Interviewer: The target is enamine deaminase RidA from Actinomycetes: MRAAHCGKQPPPDGGRTWASAGNHPYGSARGPAEIPLRPVTQAVRLIRMTAEISRINPDQLHPTPGYHHITVVEAGRTAFLAGQCPLDRDGALVGPGDLDVQIDQVAANALLALAAVGAEPSRVVRSVIYVVSDDVTELGAAWRRLTGSVIGPAFTTASTLLGVARLGFPGQLIEVDLTAALSG
The binder is a 66-residue minibinder, and it starts as: MKYKLEEIESENSFAYYVLDEKGQQVFAMVGYLDSGRIYGYVKPDFDSKKYEKIFKEKYEEWKKKR

Folding the sequences together gives this model.
């Protein structure tokens, strides 16, 4: 017996939803709001400050689909990630001719790169998405797949989406360039 | 199928991930110490239960050393 949607692919992030991947998906209302917070200037002293990130959409600019026109970061350490490419650990292309597979590989690589510097995807303050395509509908699909991925919160700050003629590795269809504000 | 098991860590995070023989990531979990949040990726149809348990054990051990 077949599932209700024959041939239906798994969710765009190539795996489990954020809810099923852990107890606290990024951006979940379950976090601090579910635990009574102490009223607390006396209980919490000099703790390490996380660099503040402000996401700003002036009312005079068009509404944005998840990103923000402006991201302001207070002083602190900044990690500039090299453009993340759809390569495996040995540098071989994953998903030749398949943009969706390549997007999933880039998202997985980006998650690990962010982990290496201790930055959650929500700490990304600038992103640029390069897609080898001249088809705006394909660019929109790439955007939706990235925003639905495990690194989706990375695309809530300042972002640029581009169609390009070519990227640097043979057969490469996507590259994602991320900048993150580090805590401390 | 033979899986490669890898770890990445920083002062604030611990990541455990699994690659198939083709180099594709089939599983990852990343825990962040400052927020307590955990991010995860599981390839469709991959049985992740064993690896989720391994992550939880390794993450708790890593946190104790911090």
Every structure and every ranking discussed here is a model's prediction; none of it has been measured in the lab. The first variant is Q25→D/Y39→Q, with mutations in strands 3 and 4 of the binder. How does it do?

Designer: It ranks far worse, so the parent sequence stays as it is. In the parent, the binder's Q25 rests against the target's A108 and L112, while Y39 hydrogen-bonds to E120 and packs against E120, P121 and V150. The variant gets no pose the model trusts, so its new contacts can't be read. One plausible reason is that glutamine lacks the aromatic ring Y39 lays on that patch, though two mutations changed together.

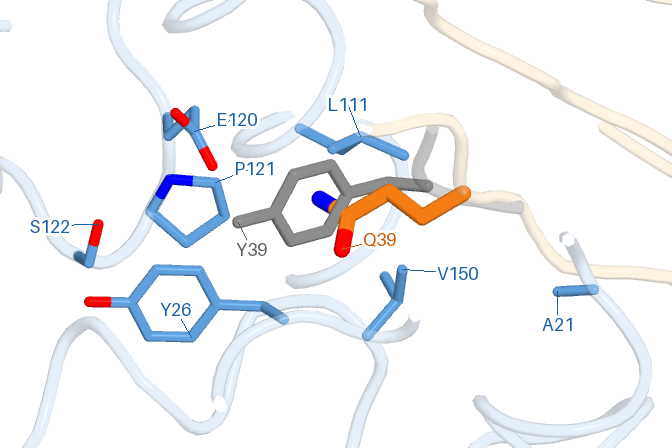
Y39→Q laid onto the parent pose, with the old side chain gray, the new one orange, and target residues including L111, E120, P121 and V150 blue. Only one of the repeated predictions is pictured each time, with dashes for its possible hydrogen bonds; some don't hold up in repeat predictions, and the text doesn't count them.

Interviewer: Next is Y32→V/G40→W. One trims a tyrosine in strand 3, the other puts a large ring on a strand 4 glycine. What happens?

Designer: A large predicted loss, and neither mutation is kept. Y32 packs over the target's G118, A119 and E120, and its side chain hydrogen-bonds to the backbone of A119. G40 only skims V150. Again no reliable pose emerges. Valine has neither the ring nor the hydroxyl of Y32, which may be part of the cause, but the bulk of W40 could matter just as much.

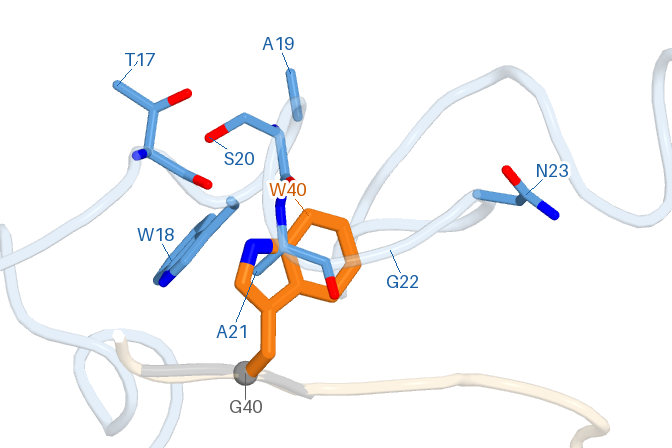
G40→W laid onto the parent pose, near target residues W18, A19, S20 and G22.

Interviewer: Then D34→E/V42→E. D34 is in a loop, close to the target's E120, and V42 is in strand 4, against R16.

Designer: This one is a tie, and the parent sequence is retained. E34 forms a salt bridge with the target's R48 and keeps the hydrogen bond to S183. E42 adds a salt bridge to R16 while holding on to V42's backbone pairing there. Elsewhere, Q25 loses A108 and R37 no longer packs on E120. Perhaps the new charge pairs are offset by those losses.

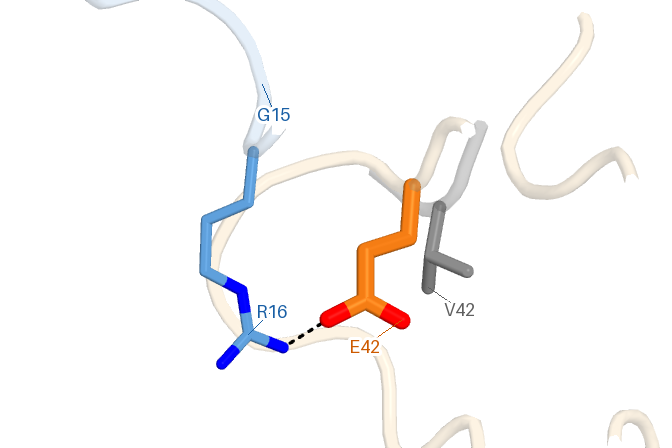
V42→E beside target residues G15 and R16.

Interviewer: What about Y17→F/G23→H/I38→K, spread over strands 2, 3 and 4?

Designer: No real change is predicted, so none of the three is carried forward. F17 packs on the target's L112 just as Y17 does, which suggests that the tyrosine's hydroxyl counts for little here. H23 reaches D90 with a hydrogen bond, where G23 only brushed D88 and R89. K38 lies along W18 and Y26, and its backbone bonds to S20; I38 had no steady contact. Those additions don't lift the ranking, and the contacts don't say why.

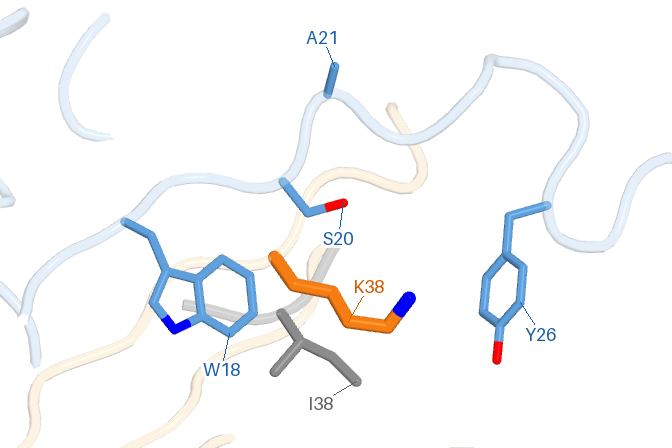
I38→K among target residues W18, S20, A21 and Y26.

Interviewer: Now Q24→R/Y41→L, in strands 3 and 4. Q24 sits on the target's V94, and Y41 has no steady contact.

Designer: It ranks better, and both mutations enter the parent sequence. R24 still packs on V94 and adds a salt bridge with D88. L41 settles against A108, L111 and V150. The binder's E52 loses its salt bridge with R16, so the gain isn't free of cost. A positive side chain facing an acidic residue is a sensible explanation, but the nonpolar L41 may deserve equal credit.

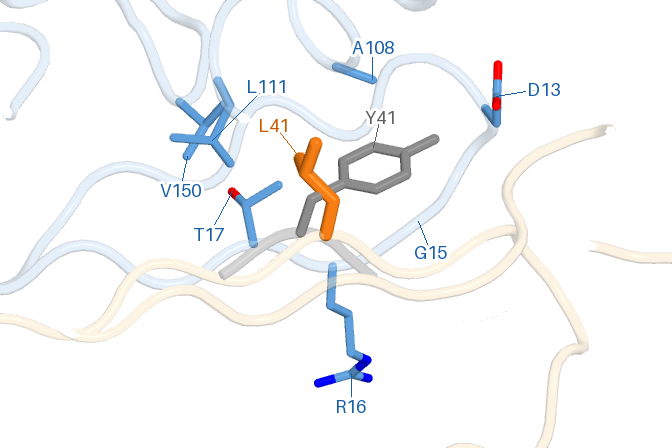
Y41→L near target residues T17, A108, L111 and V150.

Interviewer: With R24 and L41 in place, the next variant is G40→V/L41→P/V42→E, three neighbors in strand 4.

Designer: That is computed to be strongly unfavorable, and the parent sequence stands. P41 keeps L111 and V150 but loses A108, E42 has no steady contact, and M29 comes away from the target's W18. Proline fits poorly in a strand because its backbone has no hydrogen to share, so it is a reasonable suspect, not a proven one.

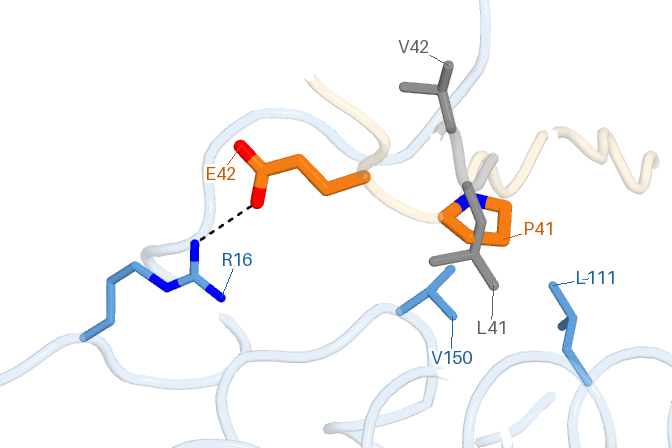
L41→P/V42→E, with the parent binder laid onto the variant's pose, near target residues R16, L111 and V150.

Interviewer: S10→I/S35→K/R37→Y comes next. In the parent, where do those residues sit?

Designer: The variant ranks far worse and is dropped. All three residues touch the target. S10, in strand 1, packs on V117 and hydrogen-bonds to the backbone of G118. S35, in a loop, hydrogen-bonds to E120, and R37, in strand 4, forms a salt bridge with that same glutamate. The model is not confident of any pose for the variant. Neutral tyrosine can't replace the charge pairing of R37, which probably hurts, though the serine changes aren't cleared.

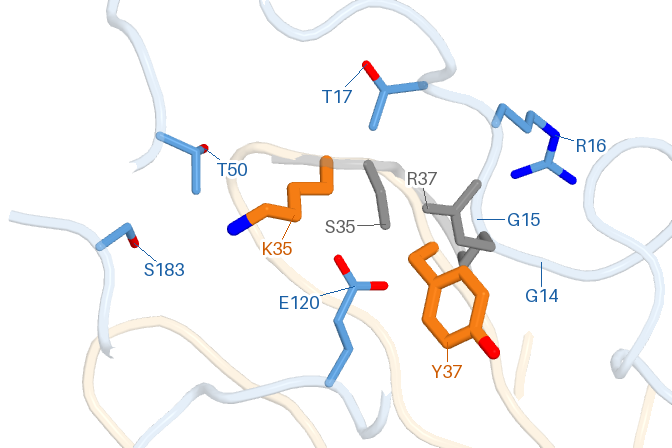
S35→K/R37→Y near target residues R16, T17, E120 and S183.

Interviewer: And S13→V/A28→V/Y32→T, in strands 2 and 3?

Designer: Another large predicted loss; the parent sequence is unchanged. S13's side chain hydrogen-bonds to the backbone of the target's A115, A28 grazes L112, and Y32 covers G118, A119 and E120. No pose is trustworthy enough to show what replaces them. Valine can't make the serine's hydrogen bond, and threonine lacks the tyrosine's ring, so either swap could be responsible.

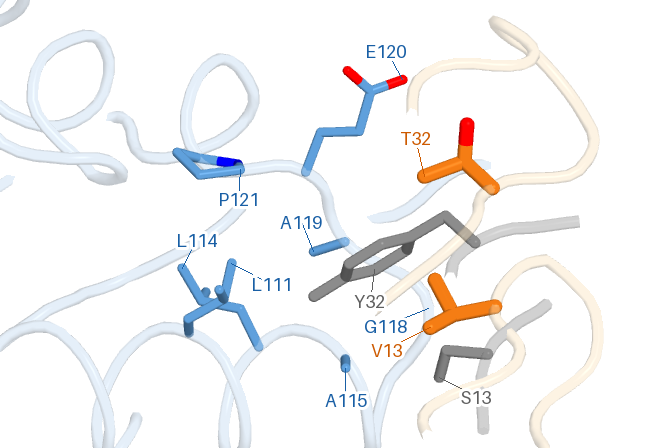
S13→V/Y32→T near target residues A115, G118, A119 and E120.

Interviewer: Consider I8→F/L19→I/L41→R, in strands 1, 2 and 4.

Designer: The ranking barely moves, and the parent sequence is kept. F8 spreads over L112, A115 and A116, where I8 touched only A116. I19 gives up L19's packing on the target's R89. R41 keeps A108 but loses L111 and V150. The larger nonpolar side chain at position 8 may be making up for contacts lost elsewhere.

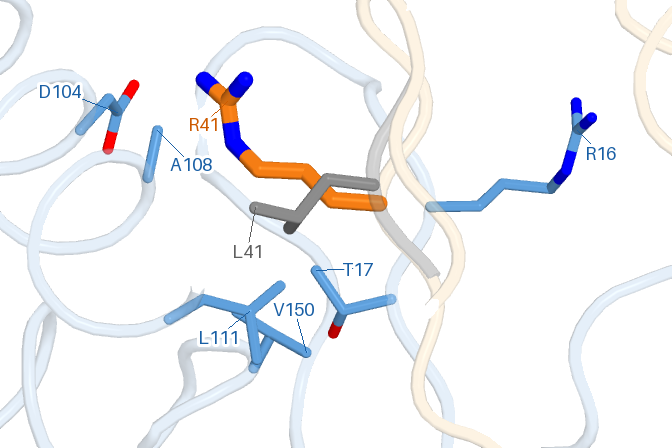
L41→R near target residues D104, A108, L111 and V150.

Interviewer: Next, E6→Y/Y51→F/R66→Q. None of these residues, in strand 1, helix 1 and the C-terminal loop, has a steady contact in the parent.

Designer: It is computed to be favorable, and all three mutations join the parent sequence. Y6 now packs on the target's R89 and hydrogen-bonds to it, while I8 regains L112. F51 and Q66 still touch nothing steadily. An aromatic ring suits an arginine's long side chain better than E6 did, so Y6 is the likeliest contributor, although nothing here isolates it.

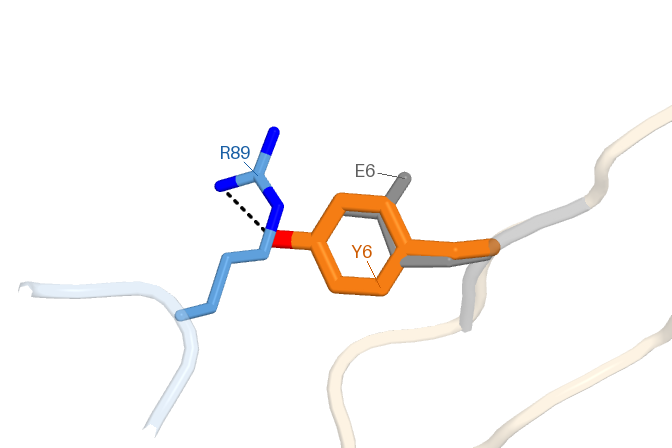
E6→Y beside target residue R89, with the parent binder laid onto the variant's pose.

Interviewer: What does L19→A/K43→T/K49→R do, in strand 2, a loop and helix 1?

Designer: It ranks worse, so these mutations are left out. A19 is too short to keep L19's packing on the target's R89. T43 packs on M1, where K43 only brushed M1 and R2, and position 49 makes no steady contact either way. The contacts don't settle the matter: L19→I lost the same packing in a variant that merely tied.

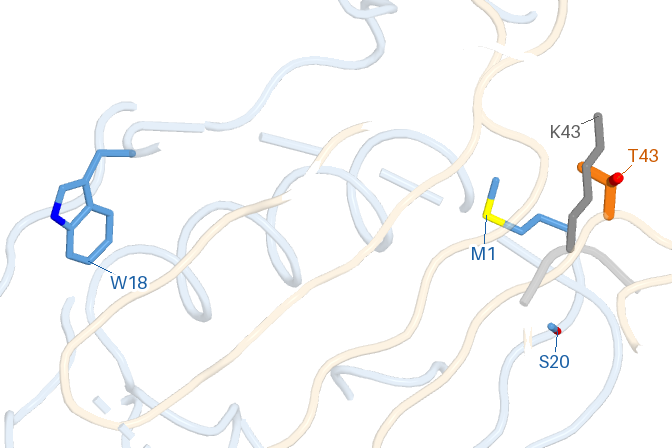
K43→T near target residues M1, W18 and S20.

Interviewer: Then S10→M/S35→G/Y39→W, which keeps an aromatic ring at position 39.

Designer: A ring alone doesn't rescue it: the variant ranks far worse, and the parent sequence remains. S10 and S35 hydrogen-bond to the G118 backbone and to E120, and Y39 both bonds to E120 and packs around it. The model finds no convincing pose. Methionine and glycine can't make the serines' side-chain hydrogen bonds, a likely handicap that can't be separated from the effect of W39.

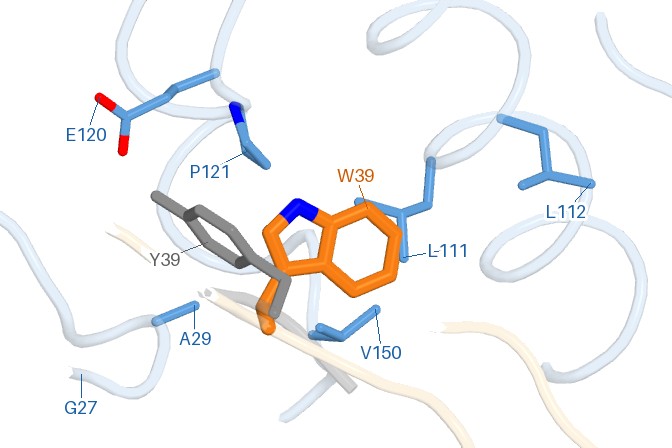
Y39→W laid onto the parent pose, near target residues L111, E120, P121 and V150.

Interviewer: Y39→W appears again, now in R24→E/Y39→W/S48→H. S48 is in helix 1, without a steady contact.

Designer: The predicted loss is large again, and nothing is adopted. R24 had been paired with the target's D88, and E24 would put negative charge near negative charge. That repulsion is a fair inference, but with no dependable pose, and with Y39 changed too, it can't take all the blame.

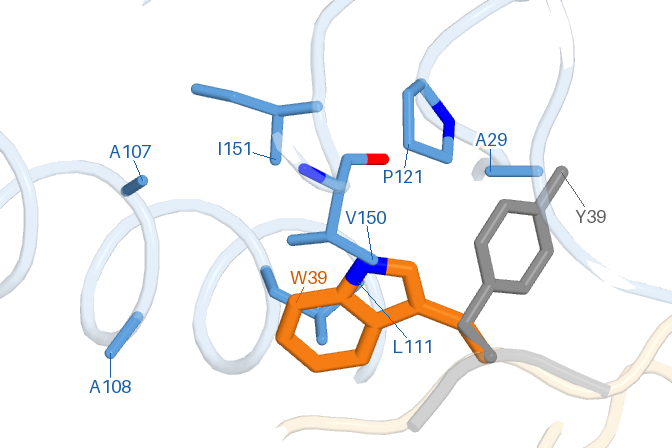
Y39→W laid onto the parent pose, near target residues A108, L111, P121 and V150.

Interviewer: How about L19→Y/R24→Y/A28→G, in strands 2 and 3?

Designer: It ranks far worse, and the parent sequence holds. This time there is a pose to read. Y19 still packs on R89, G28 has no steady contact, and Y24 still packs on V94, but the salt bridge to D88 is gone. Tyrosine carries no positive charge to pair with the aspartate, which may explain part of the drop.

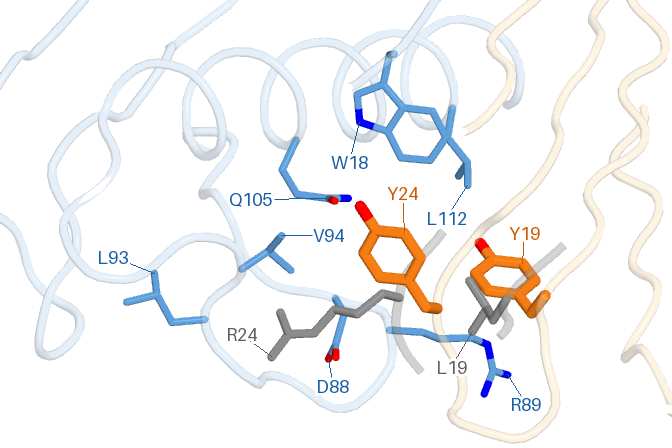
L19→Y/R24→Y near target residues D88, R89, V94 and L112.

Interviewer: Next comes I8→M/R37→M/F46→Y. That touches strand 1, strand 4 and a loop.

Designer: A predicted loss, so the parent sequence is not updated. M8 holds L112 and A116 and adds A115. M37 packs on G22 and E120 but, being uncharged, can't keep R37's salt bridge with E120. That is the clearest candidate cause. Several new contacts nearby, including backbone hydrogen bonds from I38 to S20 and from G40 to W18, don't make up the difference.

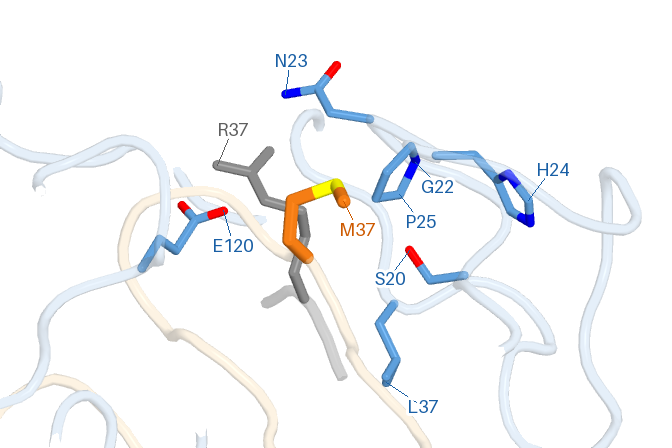
R37→M near target residues G22, N23, L37 and E120.

Interviewer: Now a pair, Q25→V/G40→V, in strands 3 and 4.

Designer: This ranks worse, and neither mutation is retained. V25 packs on A108, and V40 skims V150 much as G40 did. The changes appear elsewhere: R24 loses its salt bridge with D88, and Y39 loses L111. Added bulk at the glycine may disturb the strand, but the contacts don't show which mutation is at fault.

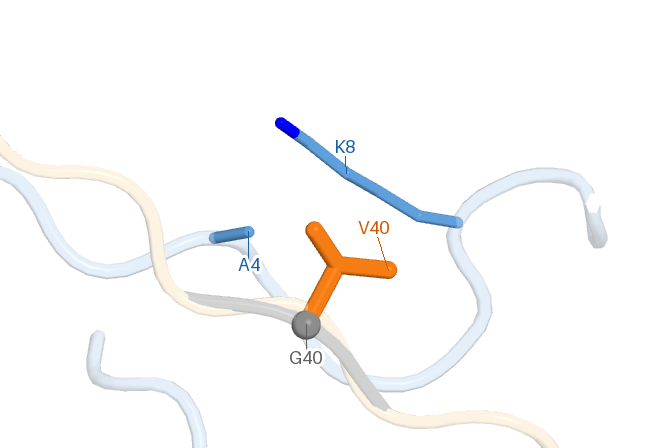
G40→V near target residues A4 and K8, with the parent binder laid onto the variant's pose.

Interviewer: Y6→Q/I8→F/L19→Y revisits the Y6 already in the parent sequence. What follows?

Designer: A large predicted loss, and Y6 stays. Q6 only grazes R89, probably because it has no ring to lay against the arginine. F8 reaches A115 as well as L112 and A116, and Y19 still packs on R89. Meanwhile R24 loses both D88 and V94, so Y6 is not the only contact disturbed.

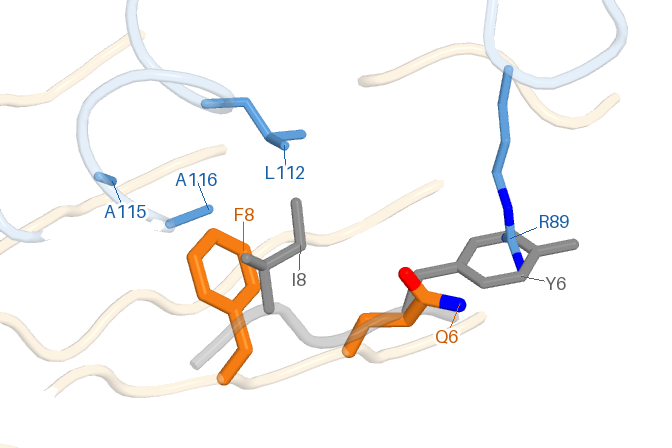
Y6→Q/I8→F near target residues R89, L112, A115 and A116.

Interviewer: And L19→Q/Q25→V/L41→M, in strands 2, 3 and 4?

Designer: It ranks better and becomes the parent sequence. V25 packs on A108, and its backbone hydrogen-bonds to Q105, as does that of G23. M41 keeps A108 and V150 but not L111, and Q19 merely brushes D88 and R89. R24 gives up D88 and gains packing on V101. Nonpolar side chains beside A108 make sense, but no single mutation can be credited.

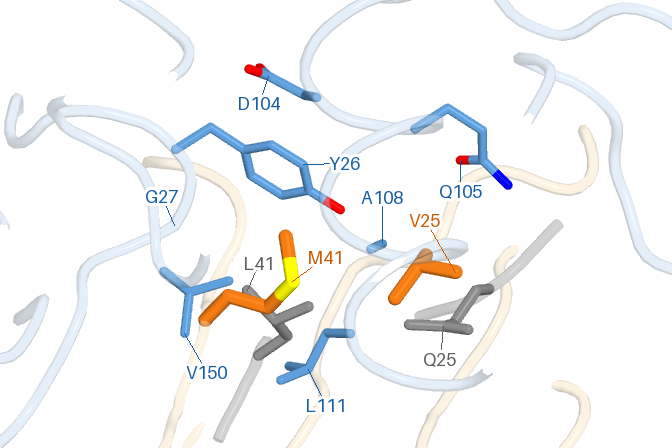
Q25→V/L41→M near target residues D104, Q105, A108 and V150.

Interviewer: Which design is the overall best?

Designer: That last one, predicted to rank far better than the start. It carries E6→Y, L19→Q, Q24→R, Q25→V, Y41→M, Y51→F and R66→Q: MKYKLYEIESENSFAYYVQDEKGRVVFAMVGYLDSGRIYGMVKPDFDSKKFEKIFKEKYEEWKKKQ

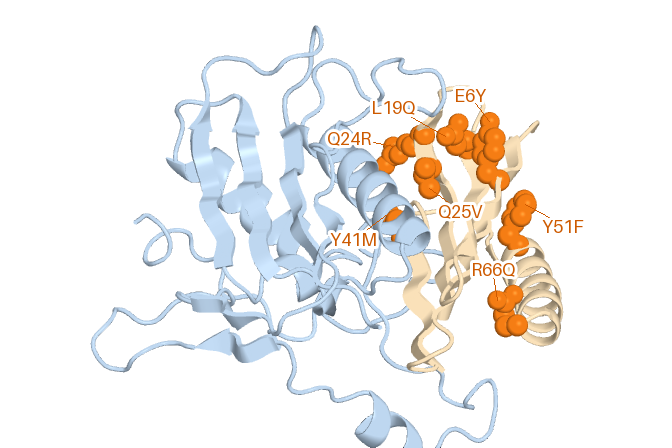
The whole complex, with the target pale blue, the binder pale orange, and side chains that differ from the start shown as orange spheres.

Interviewer: So what does this target want from a binder?

Designer: The predictions favor a polar, charge-matched grip around the target's E120. R37 supplies the positive charge, S35 a small hydrogen-bonding side chain, and Y39 a ring with a hydroxyl. Every variant that changes one of them ranks worse or far worse, always alongside other mutations. Nearby, Y32 covers G118 and A119, while S10 and S13 hydrogen-bond to the target's backbone; replacing them also goes with large losses.

Along the helix residues A108, L112 and A116, nonpolar side chains fit. I8 serves well, and neither F8 nor M8 appears in a variant that improves. Position 41 accepts leucine or methionine, and arginine there only ties. V25 appears in one losing variant and one winning one, so its value depends on its company.

At position 24, the predictions favor a positive charge. In the final model R24 pairs with D104 instead of D88, and both the glutamate and tyrosine variants fall far behind. Y6 looks useful against R89. Position 19 gives no clear rule.

What to avoid: bulk at G40, since valine and tryptophan appear only in losing variants, proline in strand 4, and uncharged replacements for R37. Because the mutations came in groups, these are leanings, not proofs.